# A nanobody against the Campylobacter jejuni PEP-utilizing enzyme

The site posed a problem of mixed chemistry. Tyrosine rings offered surface to bury, while nearby glutamates, an aspartate and a lysine needed polar partners or access to water. A binder had to accommodate both on a surface made largely of loops, with a helix alongside. The target was a PEP-utilizing enzyme from Campylobacter jejuni, possibly a single domain of it, and the binder was a 122-residue nanobody (VHH).

Target sequence: CNAVEIFYFYNHSIIPNFITQKSITAFTAKENDKDLEGKIVLIYAADPGYDYLFTKNIAGLITCYGGANSHMAIRASELGMPAVIGVGEENFEKYLKAKKINIECESEQIFCL

Starting nanobody: QVQLQESGGGLVQAGGSLRLSCAASGNIYRVVLMGWYRQAPGKEREFVASISSRGTIKYADSVKGRFTISRDNAKNTVYLQMNSLKPEDTAVYYCAVIVLFDPSGEDARKYWGQGTQVTVSS

The predicted pose of the binder on its target:
């Protein structure tokens, strides 16, 4: 490889992983909010310690970091829950400010409402 | 793999101040979120404050205006300055961090400290 290809090979883009083909619109919540039911919950990491969220009847999940093989991605897929794993810090910080979010998994788009 | 060292707890009279510290060490690429939680006897753990690597700060309503969170990224250390302490602030305070192990963030993980006791006497 030449130096340009080596440099490109080490530059990483944030590539979100959309889980399911579903579309959902809901109010957002952070992990520490009292009422999570029916909400799109925003967490920084796709860490197994967040498995309890799947017992709270949440509408969907967005994570700042994580990959397609993360625990939360696998669990969301098994449950048919719309999720977006690994949106990156820049996007995640925008979503934290939104009251409502629309996740369009089939088209791989997120809209802040 | 990742170790959290908490310090700064203790006994203080109401109206007093304490400063908690928590340093993260180990095989860490970057600490993306640092925060504090607390748990009083017989109660659920509750969120106190957090600060992201981008500087976004959040406080629980019960501590706004009295507590200040800050971080030192060079030392991977988070601080909680607790002023105007009240007896209801008595709890074990836990540091929590979210850590990346490489630039991809695929295996990002949350770690908890062992806790430090804060006791506010009336």
């Amino acid at each position: 490889c030449n130096a340009v290809e080596i440099f490109y090979f080490y530059n990483h883009s944030i590539i979100p992983n959309f889980i399911t083909q579903k579309s959902i619109t809901a109010f957002t919540a952070k992990e520490n909010d009292k009422d999570l039911e029916g909400k799109i919950v925003l967490i920084y990491a796709a860490d197994p310690g967040y498995d309890y969220l799947f017992t709270k009847n949440i509408a969907g999940l967005i994570t700042c970091y994580g990959g397609a093989n993360s625990h939360m991605a696998i669990r969301a897929s098994e449950l048919g829950m719309p999720a977006v794993i690994g949106v990156g810090e820049e996007n995640f910080e925008k979503y934290l400010k939104a009251k409502k979010i629309n996740i369009e998994c089939e088209s791989e788009q997120i809209f802040c409402l | 793999q990742v170790q959290l060292q908490e310090s700064g707890g203790g006994l203080v009279q109401a109206g007093g101040s304490l400063r908690l510290s928590c340093a993260a060490s180990g095989n860490i690429y970057r600490v993306v979120l640092m925060g504090w939680y607390r748990q009083a006897p017989g109660k659920e753990r509750e969120f106190v404050a957090s600060i992201s690597s981008r500087g976004t700060i959040k406080y629980a309503d019960s501590v706004k205006g009295r507590f200040t969170i800050s971080r030192d990224n060079a030392k991977n250390t988070v601080y909680l300055q607790m002023n105007s302490l009240k007896p209801e602030d008595t709890a074990v305070y836990y540091c929590a961090v979210i850590v990346l192990f490489d630039p991809s963030g695929e295996d990002a993980r949350k770690y908890w400290g062992q806790g430090t006791q804060v006791t506010v006497s009336s």

No experimental measurements were used, and all structures and binding effects were computational predictions. Residues were numbered sequentially along each chain, without an antibody numbering scheme.

In the starting model, binder V32 and L100 rested on target Y65, while binder L33 and I98 lay against target Y44. CDR2 faced the helix carrying target E89 and E93, CDR3 reached target G66 and G67, and framework residues Y37 and F47 met target N32. Each design was built on the best one so far, called the reference, and compared with it.

## CDR3 and CDR1 beside target Y65

Within the binder, the A108L change was predicted to decrease affinity sharply. A108, in CDR3, had only grazed target A45, D47 and Y65. The leucine variant had no reliable pose, so its contacts could not be read. The space beside the alanine may have been too small for a branched side chain.

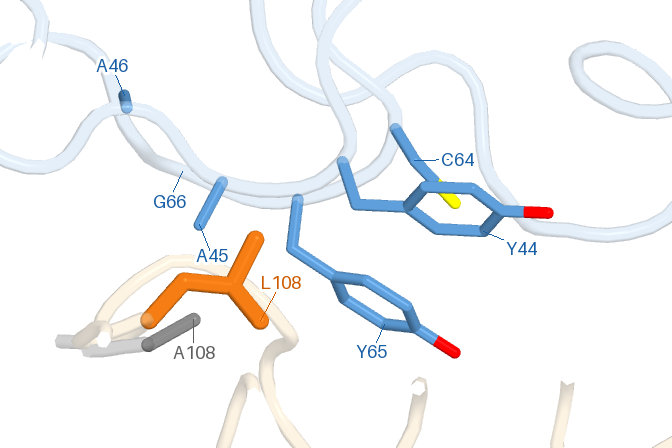
A108L laid onto the reference pose near target Y44, A45, Y65 and G66, with the old side chain in gray, the new one in orange and target residues in blue. Here and below, any dashes link polar atoms that lie close in one sampled model; the text counts only contacts that most of the models share.

R30Q with G105A was predicted to give a poorer binder than the reference. In CDR1, R30 had formed a salt bridge with target E89 and a hydrogen bond to target Y65. In CDR3, the backbone of G105 had bonded to that of target G66. Glutamine removed a charge and alanine restricted the backbone, but the variant could not be placed with confidence, and either substitution could have been responsible.

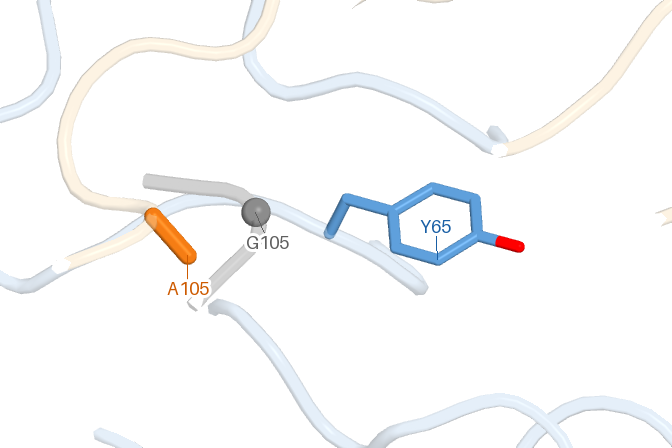
G105A beside target Y65.

## CDR2 and the target's acidic helix

After S52R, the binder was predicted to bind far more loosely. This CDR2 serine had made only marginal contact with target Y44 and E93. Arginine can pair with glutamate, yet no dependable pose emerged. Its length probably exceeded the room between the tyrosine and the helix.

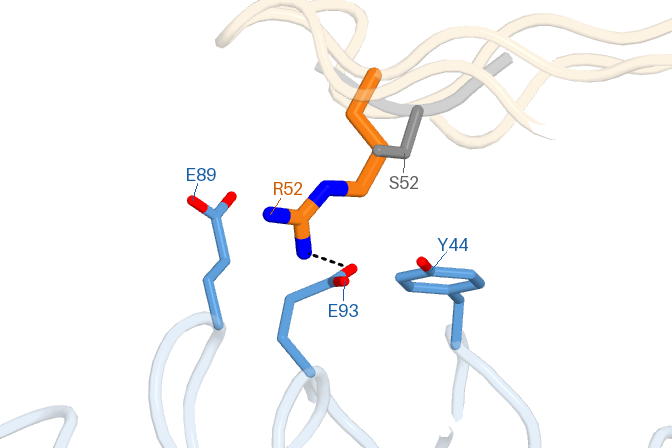
S52R near target Y44, E89 and E93.

The R54L change in CDR2 increased the binder's predicted affinity. R54 had packed against target E89 and E93 without forming a salt bridge, and leucine kept that packing. Elsewhere, binder V32 gained contact with target Y44, although binder K58 came near the like charge of target K30. Leucine plausibly covered the glutamates' methylene groups without the cost of confining a long, charged side chain. This design became the reference.

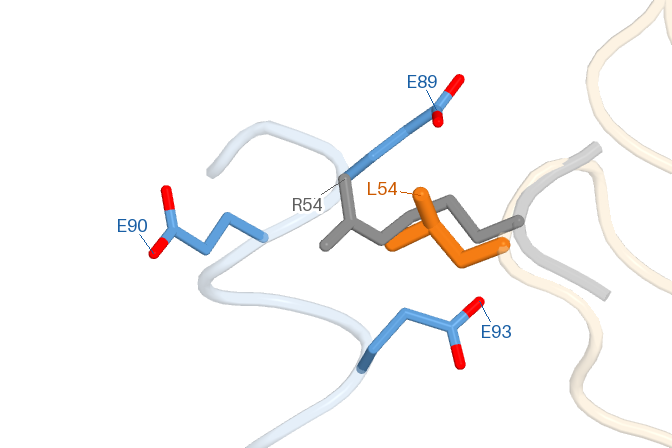
R54L beside target E89, E90 and E93.

L54I was expected to yield a much poorer binder than the new reference. Leucine had lain against target E89 and E93, whereas its isomer left the pose uncertain. Isoleucine branches at the beta carbon, next to the backbone, which neither leucine nor arginine does. Shape therefore seemed to matter more here than hydrophobicity alone.

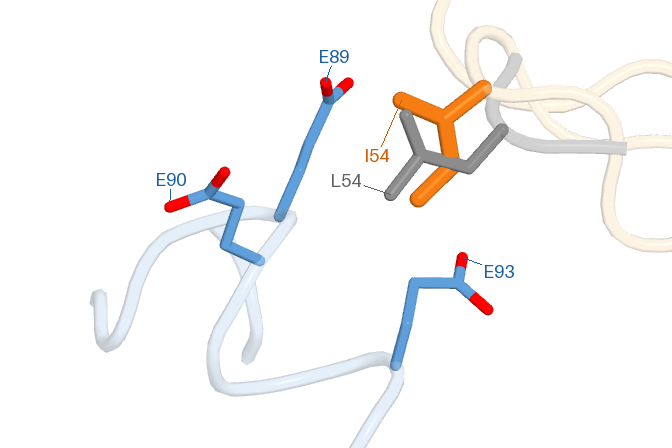
L54I beside target E89, E90 and E93.

After T56S and R109Q, the binder was predicted to bind more loosely. In CDR2, serine preserved the threonine's hydrogen bond to target E93. In CDR3, glutamine gave up the arginine's salt bridge with target D47 and only brushed that residue. Binder K58 also no longer sat close to target K30. The missing charge pair or the missing threonine methyl could have contributed, and the reference kept both.

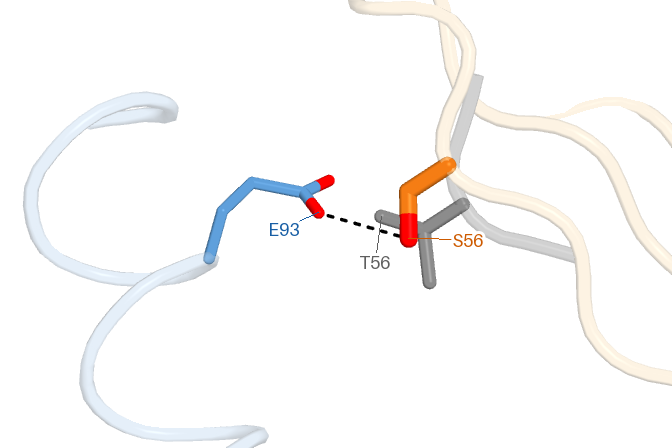
T56S beside target E93.

## The binder loops around target Y44 and A45

Within CDR3, the F101L change was predicted to increase affinity. Neither phenylalanine nor leucine touched the target consistently. Binder V32 lost a contact with target E89, and binder R109 lost its salt bridge with target D47, so the contacts did not explain the gain. An indirect effect on loop shape was possible. F101L joined R54L in the reference.

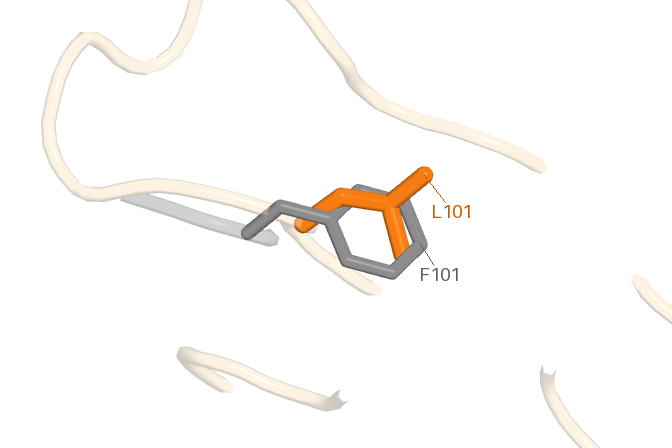
F101L, with no target residue close enough to be drawn.

R30T with L33V, both in CDR1, was predicted to give a far poorer binder than the reference. R30 had paired with target E89, and L33 had packed against target Y44. Threonine could not supply the charge, and valine was shorter than leucine and beta-branched. With no trustworthy pose, the two effects could not be separated.

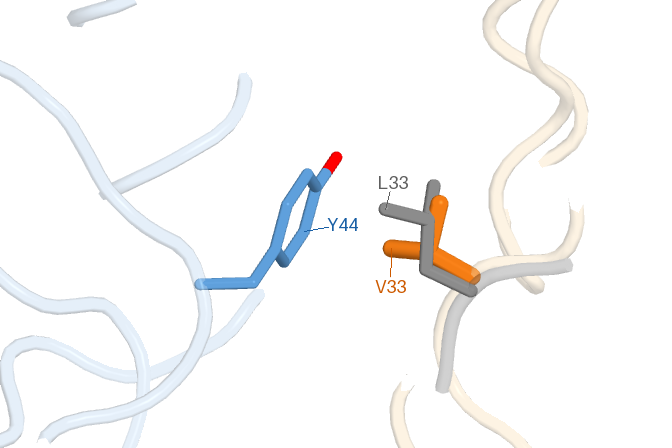
L33V beside target Y44.

After V32P, the binder was expected to bind much more loosely. This CDR1 valine had touched both target Y44 and Y65, but proline retained only Y65. Binder S52 also lost its packing on Y44, and binder K110 its hydrogen bond to the backbone of target D47. Proline's ring and constrained backbone may have disturbed the fit well beyond the substituted position.

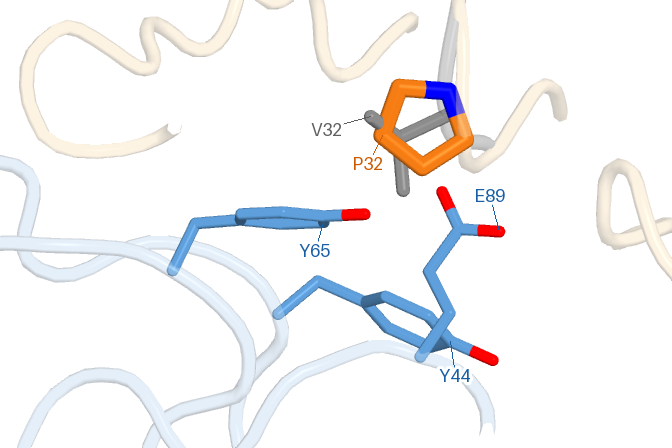
V32P near target Y44, Y65 and E89.

Together, the S53H and A108H changes decreased the binder's predicted affinity steeply. In CDR2, S53 had formed a hydrogen bond to target E89, and in CDR3, A108 had by then settled against target A45. No convincing pose was found with histidines in their place. Either ring could have crowded the interface, and the earlier leucine result made position 108 a suspect without clearing position 53.

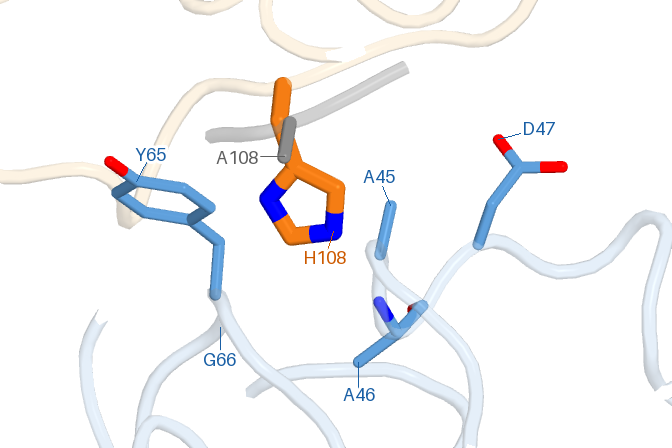
A108H near target A45, D47, Y65 and G66.

L33I was computed to make a much poorer binder than the reference. The CDR1 leucine had rested on target Y44, and the isoleucine variant had no well-defined pose. Since size and hydrophobicity were nearly unchanged, branching near the backbone was the probable cause. This also suggested that valine could have contributed to the loss seen with R30T and L33V.

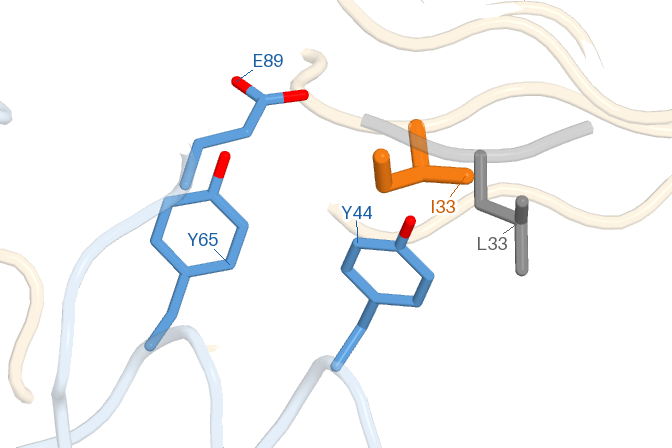
L33I near target Y44, Y65 and E89.

After A108R, the binder was predicted to bind far more loosely. Alanine had fitted against target A45, while arginine left the binder without a reliable placement, despite the nearby negative charge of target D47. Hydrophobic, aromatic and charged replacements had now all appeared in much poorer designs, which pointed to limited space at this CDR3 position.

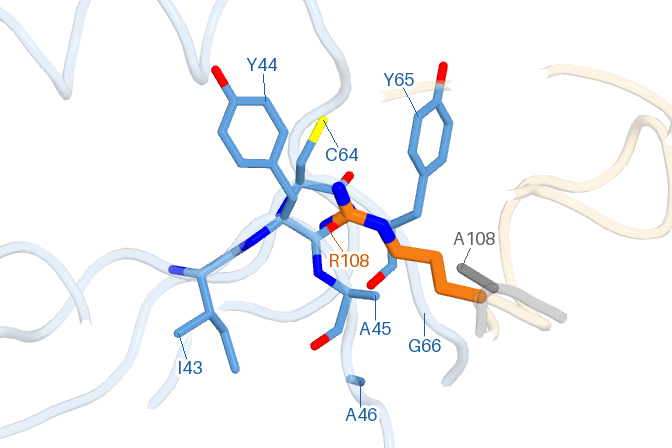
A108R laid onto the reference pose near target Y44, A45, Y65 and G66.

## Target K30 and the loop from Y65 to G67

The combined K58N and D107N changes increased the binder's predicted affinity. In CDR2, K58 had made only glancing contact with target K30, another positive residue, whereas neutral asparagine formed a hydrogen bond to it. Position 107, in CDR3, had no persistent target contact before or after. The new bond offered the more direct explanation, but neither substitution was tried alone. Both were carried into the reference.

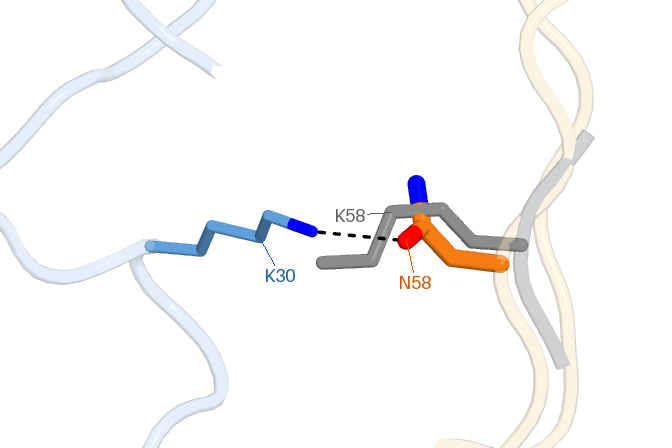
K58N beside target K30.

V32T in CDR1 was predicted to give a far poorer binder than the reference. Threonine has nearly the shape of valine, with a hydroxyl replacing a methyl, yet it kept target Y65 and lost target Y44. Binder S52 also slipped off Y44, and binder E106 off target G66. Proline had caused the same losses at Y44, suggesting that the site needed both valine's shape and its nonpolar surface.

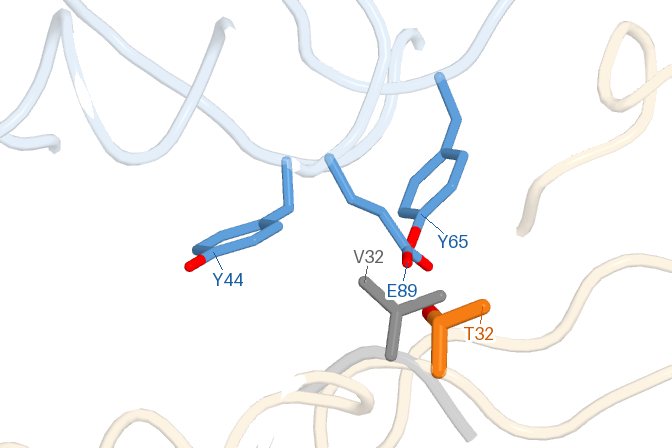
V32T near target Y44, Y65 and E89.

After E106P, the binder was expected to bind more loosely. The CDR3 glutamate had packed against target G66 and G67. Proline kept only G66 and formed a backbone hydrogen bond with it, while binder G105 lost its own. Binder A108 gained contact with target Y65, and the salt bridge from binder R109 to target D47 returned. These gains apparently did not compensate for rearranging the loop.

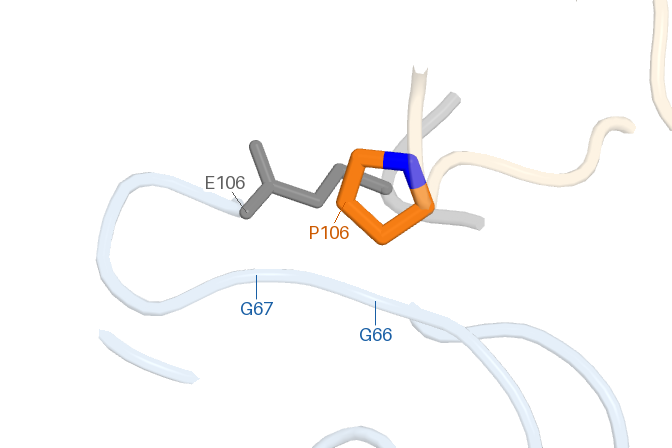
E106P beside target G66 and G67.

Within the binder, the G105A change alone decreased predicted affinity. Alanine preserved the backbone bond to target G66 and added packing on target Y65, but binder K110 lost its hydrogen bond to target Y50. The methyl may have shifted or strained CDR3. The result was consistent with G105A having contributed to the earlier loss alongside R30Q.

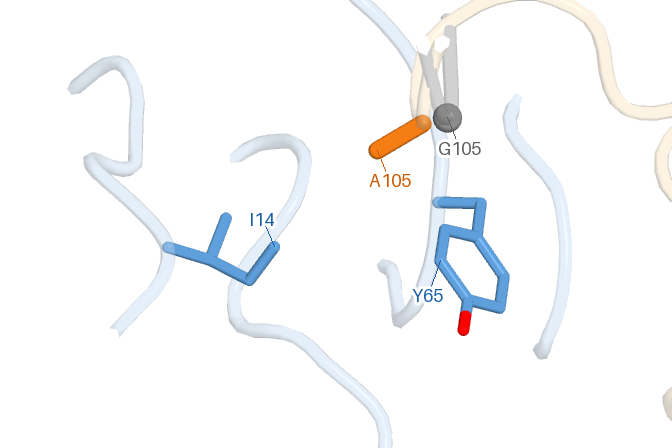
G105A near target I14 and Y65.

## The whole interface

The best design carried R54L, K58N, F101L and D107N. It was predicted to bind far better than the starting nanobody, with a confidently modelled interface.

Final nanobody: QVQLQESGGGLVQAGGSLRLSCAASGNIYRVVLMGWYRQAPGKEREFVASISSLGTINYADSVKGRFTISRDNAKNTVYLQMNSLKPEDTAVYYCAVIVLLDPSGENARKYWGQGTQVTVSS

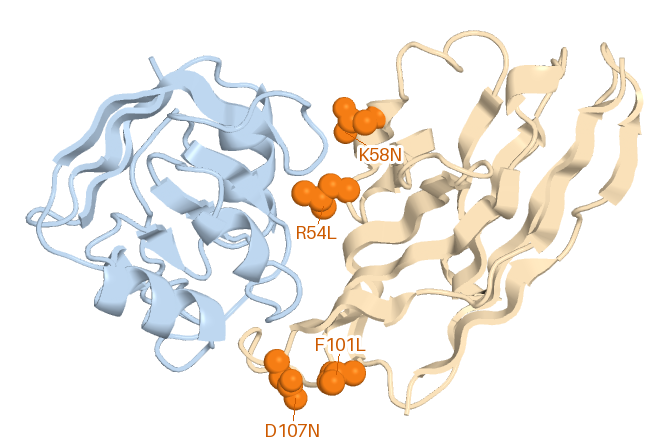
The final complex, with the target in pale blue, the binder in pale orange and the side chains that differ from the start as orange spheres.

The predictions favored closely fitted nonpolar side chains around target Y44, A45 and Y65: valine at binder position 32, leucine at 33 and alanine at 108. Binder I98 and L100 completed this patch, and framework Y37 and F47 met target N32, though none of these was varied.

Along the acidic helix, the favored arrangement placed binder L54 against target E89 and E93, with the small hydroxyl side chains of binder S52, S53 and T56 supplying hydrogen bonds and binder R30 pairing with E89. Evidence for positions 30, 53 and 56 came only from paired substitutions, as did that for neutral N58 opposite target K30. In CDR3, the models favored G105 and E106 against the target's glycine loop, with K110 reaching target E31, D47 and Y50. Leucine was preferred to phenylalanine at 101 for reasons the contacts did not reveal.

The predictions argued against bulk at binder positions 52 and 108, beta-branching at 33 and 54, threonine or proline at 32, alanine at 105 and proline at 106. Placing arginine near an acidic residue was not enough, and fit appeared to count for more than added charge or added contacts.